A tyrosine on one of the target's helices sits beside a lysine, an alanine and a glycine, offering a broad ring among flexible and very small neighbours. The target is a putative hemerythrin-like metal-binding domain-containing protein from Terasakiella, possibly just one domain of it, and the binder is a nanobody. Structures and binding outcomes alike come from computation, not measurement.

Target: MIEISWAYKKHSVGNDKLDEQHKMLLNLINQLFVQSSVLVNPEHDKGYGFILDALMKYVDGHLAYEESLLEQIGYADLDNHKIAHQKFLDKVQSLSLESADEGLKKDLVHFLMNWWENHIMTEDMKYKPFVEALSN

Starting nanobody: QVQLQESGGGLVQSGGSLRLSCAASRNILILDSMGWYRQAPGNQRELVASISFFGDTNYVDSVKGRFTISRDIAENTVYLQMNSLNPEDTAVYYCKGELTYKGRRTDYWGKGTQVTVSS

Modelled complex:
């Protein structure tokens, strides 16, 4: 697995604030990938743990912001979007509880990288026409 | 351990501008917030401006409209743009990062950069 790079044409949902949040998530995921690629020792475990904690805080805030915005504009598919978000959170929690060793850390990172890109390009793109009209 | 390094201080005339930079040794997104504090001789260190994890900014009243805090995530750097400087802004400016991890708060401080505003 290699790091994902932000590509405006591919990943933008047409809203600057949502795009910024997606970029911040990507930055944290790529940093977690870097930390998961080092041999396990106490110093490197601290680095991974700090990044994972920051990532989870950001995920919680981003999903809440996105869902609130979609609710405000009356996005018709909001309930299904929330279900996708909850499935993601449940999977991350399950993989985080199992990520005590190197293989499980790589499994979590792999899942996060795939989810970030696939979720944007499928579920988030569905709302793009409706959020483009907001201030940007 | 996060290391913070300030730069951009110096001597400037009243009404002038300076831009301070604070480079972090780690991804600044691990921090709950970052901010700028200043300390003039004989005074306590005071908050000037802060930026939260999500980008919400806060300013002390004496700098509102003149100072702007911002960040560059890719460069792991936080900035303080200081415009319309006056002699009362003269101080050592410190960068601060705040981290809460597993319920414990840790504060990281830079060594400071001197800003001197001449009348």

Numbering runs sequentially along each chain, without an antibody scheme, and every swap is in the binder. At the start, its CDR1 loop covers target M24, L28, F50 and I51, with binder D32 forming a salt bridge to target K57. CDR2 lies against that tyrosine, Y58, and CDR3 reaches target F50, D53 and K57. This design is the first running best.

How would you describe the impact of F53W/Y101W on predicted binding?

Result: Negative, most likely. Binder F53 in CDR2 packs against target A54 and Y58, while Y101 in CDR3 rests on target G49, F50 and D53. With both rings enlarged, the model cannot place the nanobody confidently. Crowding is plausible, but this variant cannot separate the two swaps.

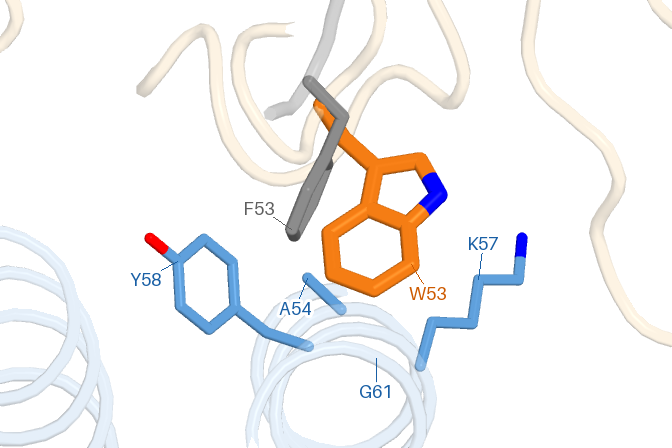
F53W near target A54, K57, Y58 and G61, with the old side chain gray, the new one orange and target residues blue. Dashes in these pictures mark polar contacts in a single prediction; the description keeps to bonds found in a majority of the models.

Compared with the running best, does T100Y improve predicted binding?

Result: No, it declines. T100 in CDR3 hydrogen-bonds to target K57 through the backbone, and the tyrosine variant has no reliable pose. A backbone bond needs no large side chain, and the ring may disturb the loop that presents it.

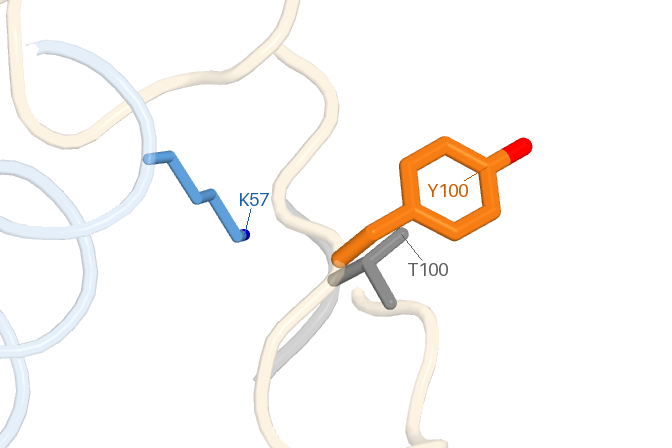
T100Y beside target K57, with the variant laid onto the earlier design's pose.

Does F54L compromise predicted binding?

Result: It doesn't; it strengthens it, and becomes the running best. F54 in CDR2 lies against target Y58 and G61. Leucine keeps only Y58, and binder F53 loses touch with target A54, so the contacts alone don't explain the gain. A smaller hydrophobic side chain may sit more comfortably against the helix.

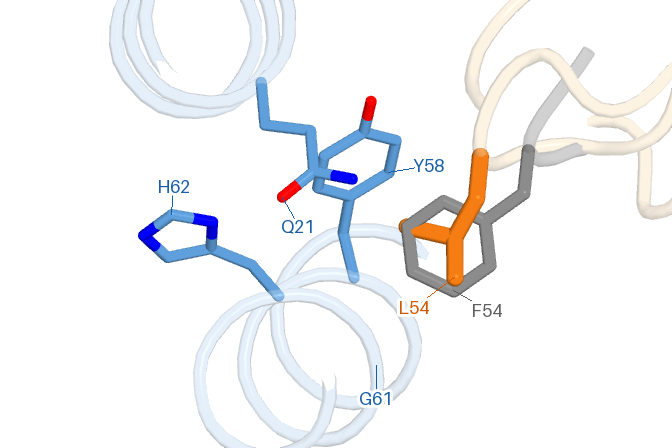
F54L among target Q21, Y58, G61 and H62.

How does T100I stack up against the running best on modelled binding?

Result: Behind it. Isoleucine branches as threonine does, but trades the hydroxyl for more hydrocarbon. The backbone bond to target K57 gives way to an uncertain pose. Together with T100Y, this suggests the position prefers something small and polar.

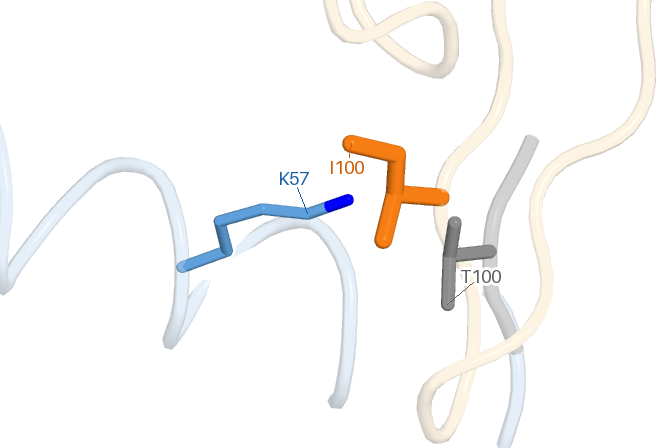
T100I beside target K57.

What impact is D56E expected to have on binding?

Result: Probably negative. In the running best, D56 in CDR2 forms a salt bridge with target K17. Glutamate keeps the charge and adds one methylene, yet the variant settles into no dependable pose. The reach of the acid may matter as well as its charge.

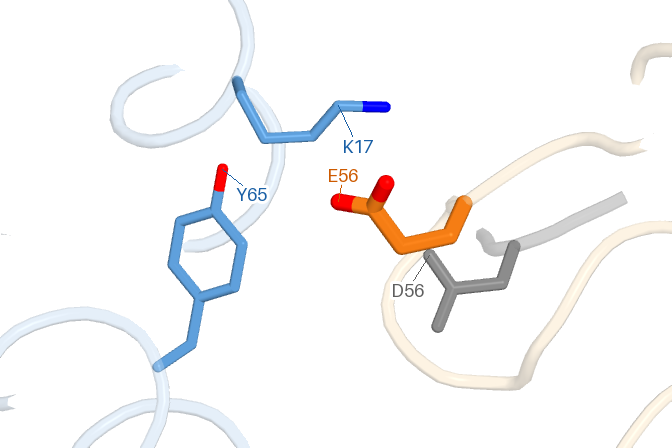
D56E near target K17 and Y65.

Is L54S predicted to bind better than the running best?

Result: No, predicted binding falls sharply. Binder L54 packs against target Y58, and with serine the complex cannot be modelled with confidence. Serine is probably too small and polar to cover the tyrosine ring.

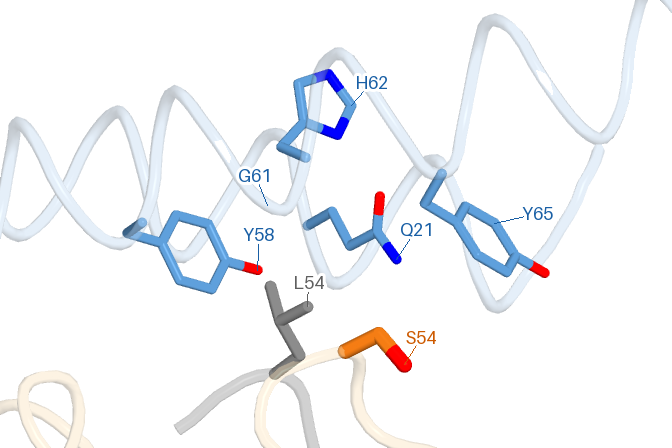
L54S near target Q21, Y58, G61, H62 and Y65.

Does F53W on its own compromise modelled binding?

Result: Yes, severely. Binder F53 now rests against target K57 and Y58, where a phenyl ring can meet both the lysine's hydrocarbon stem and the tyrosine. Tryptophan leaves the docking unresolved, perhaps because its double ring does not fit that space.

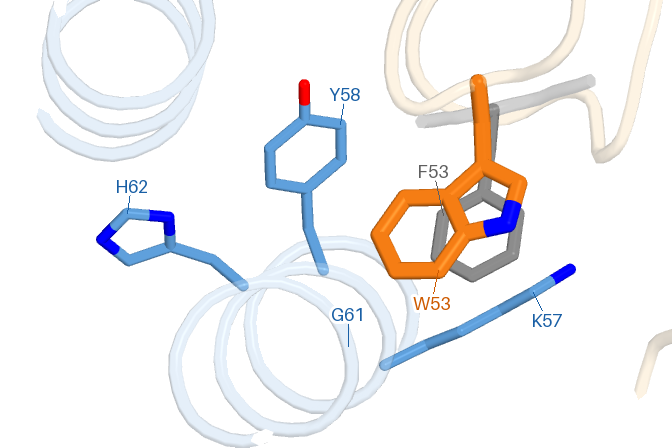
F53W near target K57, Y58, G61 and H62.

How does Y101W alone compare with the running best on predicted binding?

Result: Far behind it. Binder Y101 spans target G49, F50 and D53, and its replacement yields no trustworthy pose. Extra ring surface seems unhelpful at this partly charged patch. Each half of F53W/Y101W is therefore unfavorable by itself, at least alongside L54.

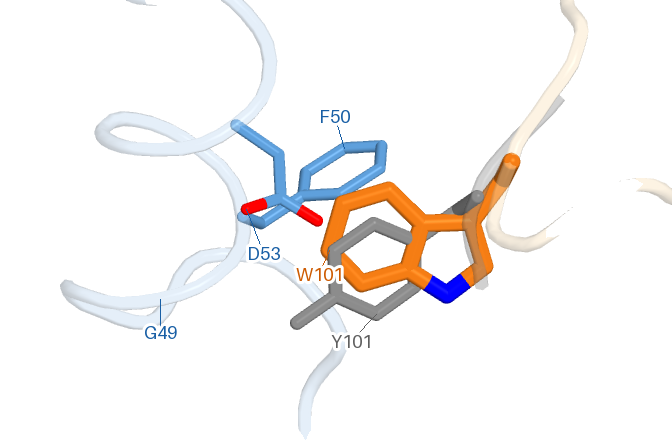
Y101W against target G49, F50 and D53.

How would you describe the predicted impact of L29G on binding?

Result: Strongly positive, most likely, and it becomes the running best. L29 in CDR1 packs against target M24, N27 and L28, whereas glycine only grazes M24, L28 and A54. The gains appear elsewhere: binder F53 and L54 form backbone hydrogen bonds with target Y58 and Q21 respectively, and framework R71 makes a salt bridge with target E20. Binder Y101 lets go of target G49. Removing the leucine may let the loop relax and the whole nanobody seat better, so even a side chain that makes contacts can be a hindrance.

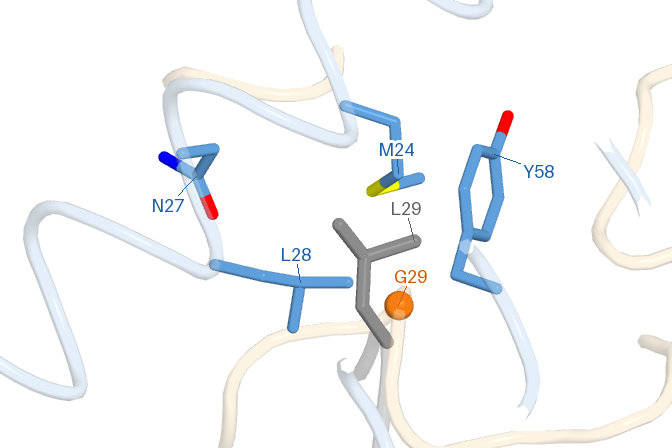
L29G near target M24, N27, L28 and Y58.

Does L54D improve on the running best's computed binding?

Result: No, it drops steeply. Binder L54 now packs against target Y58, G61 and H62, besides its backbone bond to Q21. Aspartate is close to leucine in shape, but the model finds no convincing placement. Shielding a charge from water against this surface is probably costly.

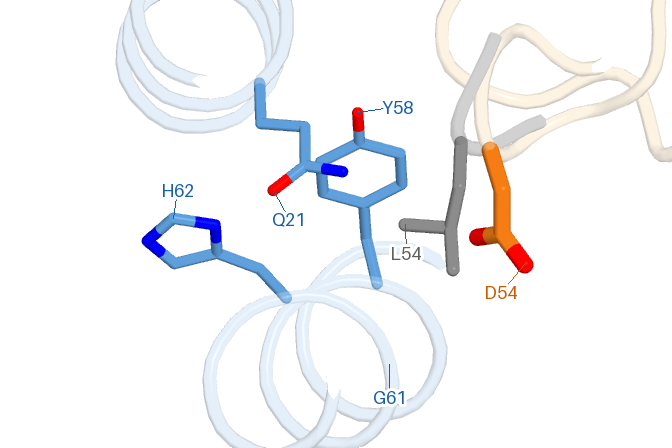
L54D among target Q21, Y58, G61 and H62.

Does R26W/L54N compromise predicted binding?

Result: Yes, heavily. R26 in CDR1 leans on target F50, and tryptophan extends that packing to L28 and I51, but in a different pose of the nanobody. Asparagine at binder position 54 keeps no steady contact, giving up target Q21, Y58, G61 and H62. That fits the other polar swaps there, though neither swap is isolated.

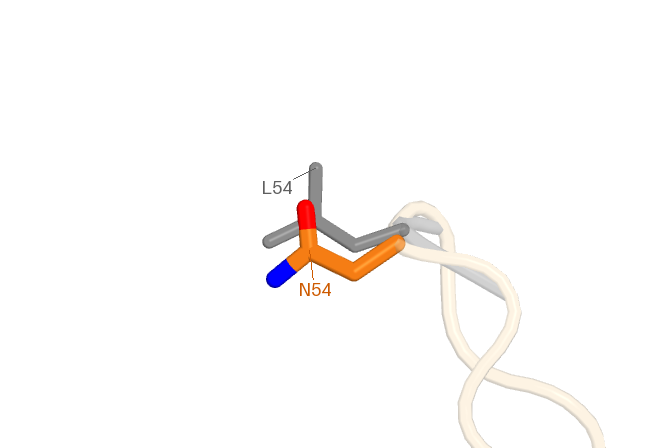
L54N with the old binder laid onto the new pose, where no target residue is close enough to be drawn.

How does L54Y/Y101W stack up against the running best on modelled binding?

Result: Far behind it. Binder Y54 keeps leucine's contacts and adds packing against target Q21. Binder W101 keeps target F50 and D53 and adds a hydrogen bond to D53. However, binder F53 loses its backbone bond to target Y58, so the larger rings may shift CDR2. Added contacts do not guarantee a better fit, and since Y101W is unfavorable alone in an earlier design, the tyrosine's share is unknown.

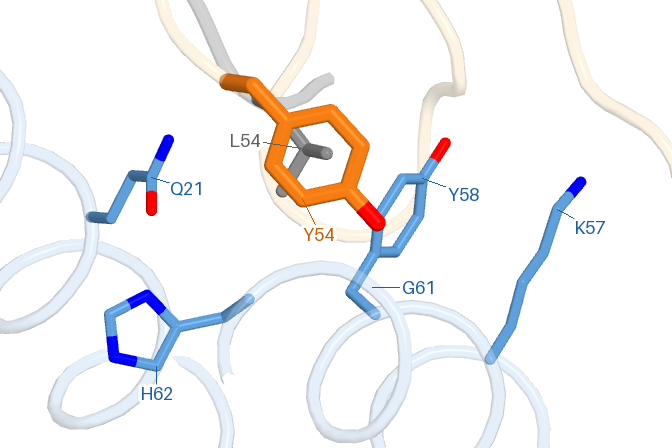
L54Y among target Q21, K57, Y58, G61 and H62.

What impact is L54Q predicted to have on binding?

Result: Strongly negative, most likely. Glutamine replaces the leucine covering target Y58, G61 and H62, and no firm pose emerges. It is uncharged and longer than serine, so polarity looks like the problem shared by serine, aspartate and glutamine here.

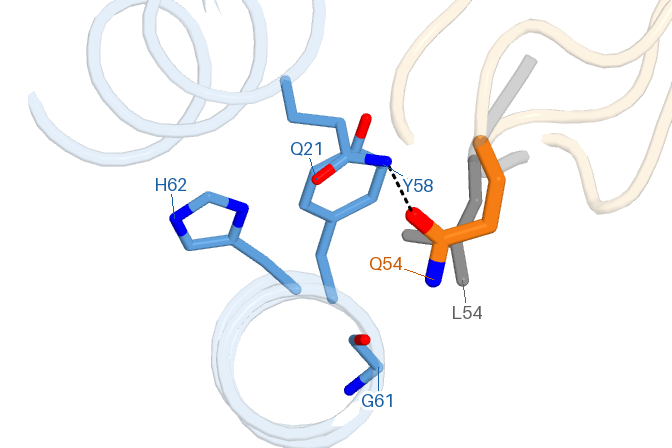
L54Q among target Q21, Y58, G61 and H62.

Compared with the running best, is N27Y/D56Q expected to bind better?

Result: No, predicted binding declines. Binder N27 in CDR1 hydrogen-bonds to the target's own N27, while tyrosine instead packs against target N27, L28, Q31 and I51. Neutral Q56 trades the salt bridge with target K17 for a glancing touch. Binder I30 and Y101 pick up target I51 and G49 respectively, but all the bonds gained with L29G disappear. The new packing apparently cannot repay those polar losses, and either swap could be responsible.

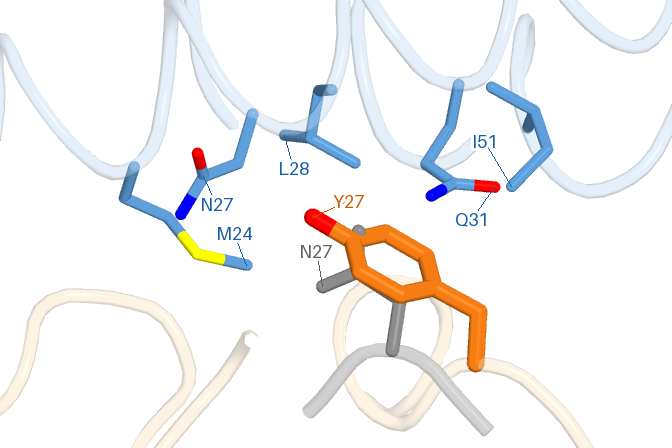
N27Y near target M24, N27, L28, Q31 and I51.

Does T100D/Y101R compromise modelled binding?

Result: It doesn't; it strengthens it, and both swaps enter the running best. Binder D100 preserves the backbone bond to target K57 and puts a small acid near that lysine. Binder R101 still packs against target F50, but forms a salt bridge with D53 where tyrosine only packed. Binder R26 also gains contact with target K46. Matching charges plausibly helps, though neither swap can take the credit alone.

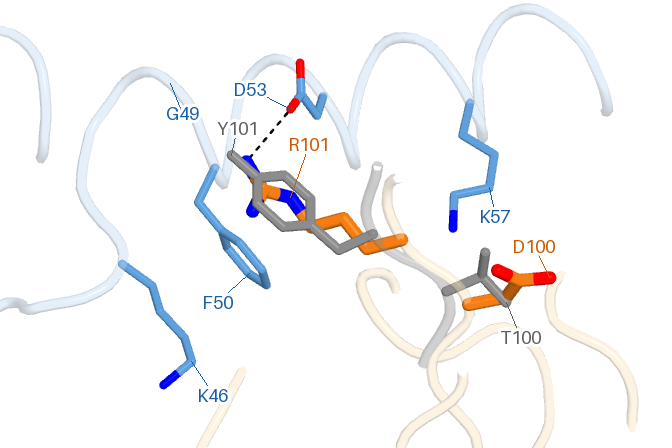
T100D/Y101R near target K46, G49, F50, D53 and K57.

How does L99Q compare with the running best on predicted binding?

Result: Roughly level, so leucine stays. L99 in CDR3 packs against target F50, which glutamine merely brushes. That contact seems dispensable, perhaps because binder I30 and R101 also cover the ring.

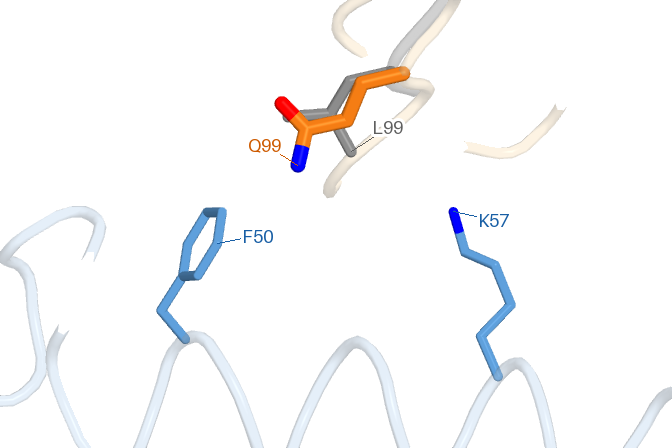
L99Q near target F50 and K57.

The overall best carries L29G/F54L/T100D/Y101R. It is predicted to bind far better than the starting nanobody, with moderate confidence in the modelled interface.

Final nanobody: QVQLQESGGGLVQSGGSLRLSCAASRNIGILDSMGWYRQAPGNQRELVASISFLGDTNYVDSVKGRFTISRDIAENTVYLQMNSLNPEDTAVYYCKGELDRKGRRTDYWGKGTQVTVSS

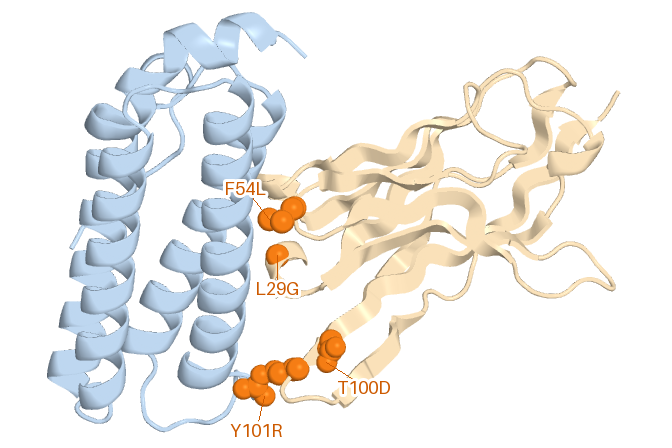
The whole final complex, with the target pale blue, the binder pale orange and side chains that differ from the start as orange spheres.

The predictions favor a binder that covers target Y58 with hydrophobic side chains of moderate size: phenylalanine at binder position 53 and leucine at 54, with backbone bonds to target Y58 and Q21. They favor glycine over leucine at 29, while binder I28 and I73 cover target M24, and I30 covers F50 and A54. Around this packing they favor matched charges, with binder D32 facing target K57, D56 facing K17, R71 facing E20 and R101 facing D53. Binder position 100 appears to want a small polar residue that preserves the backbone bond to target K57, while 99 tolerates glutamine. The predictions argue against polar side chains at binder position 54, tryptophan at 53 or 101, tyrosine or isoleucine at 100, and lengthening the acid at 56.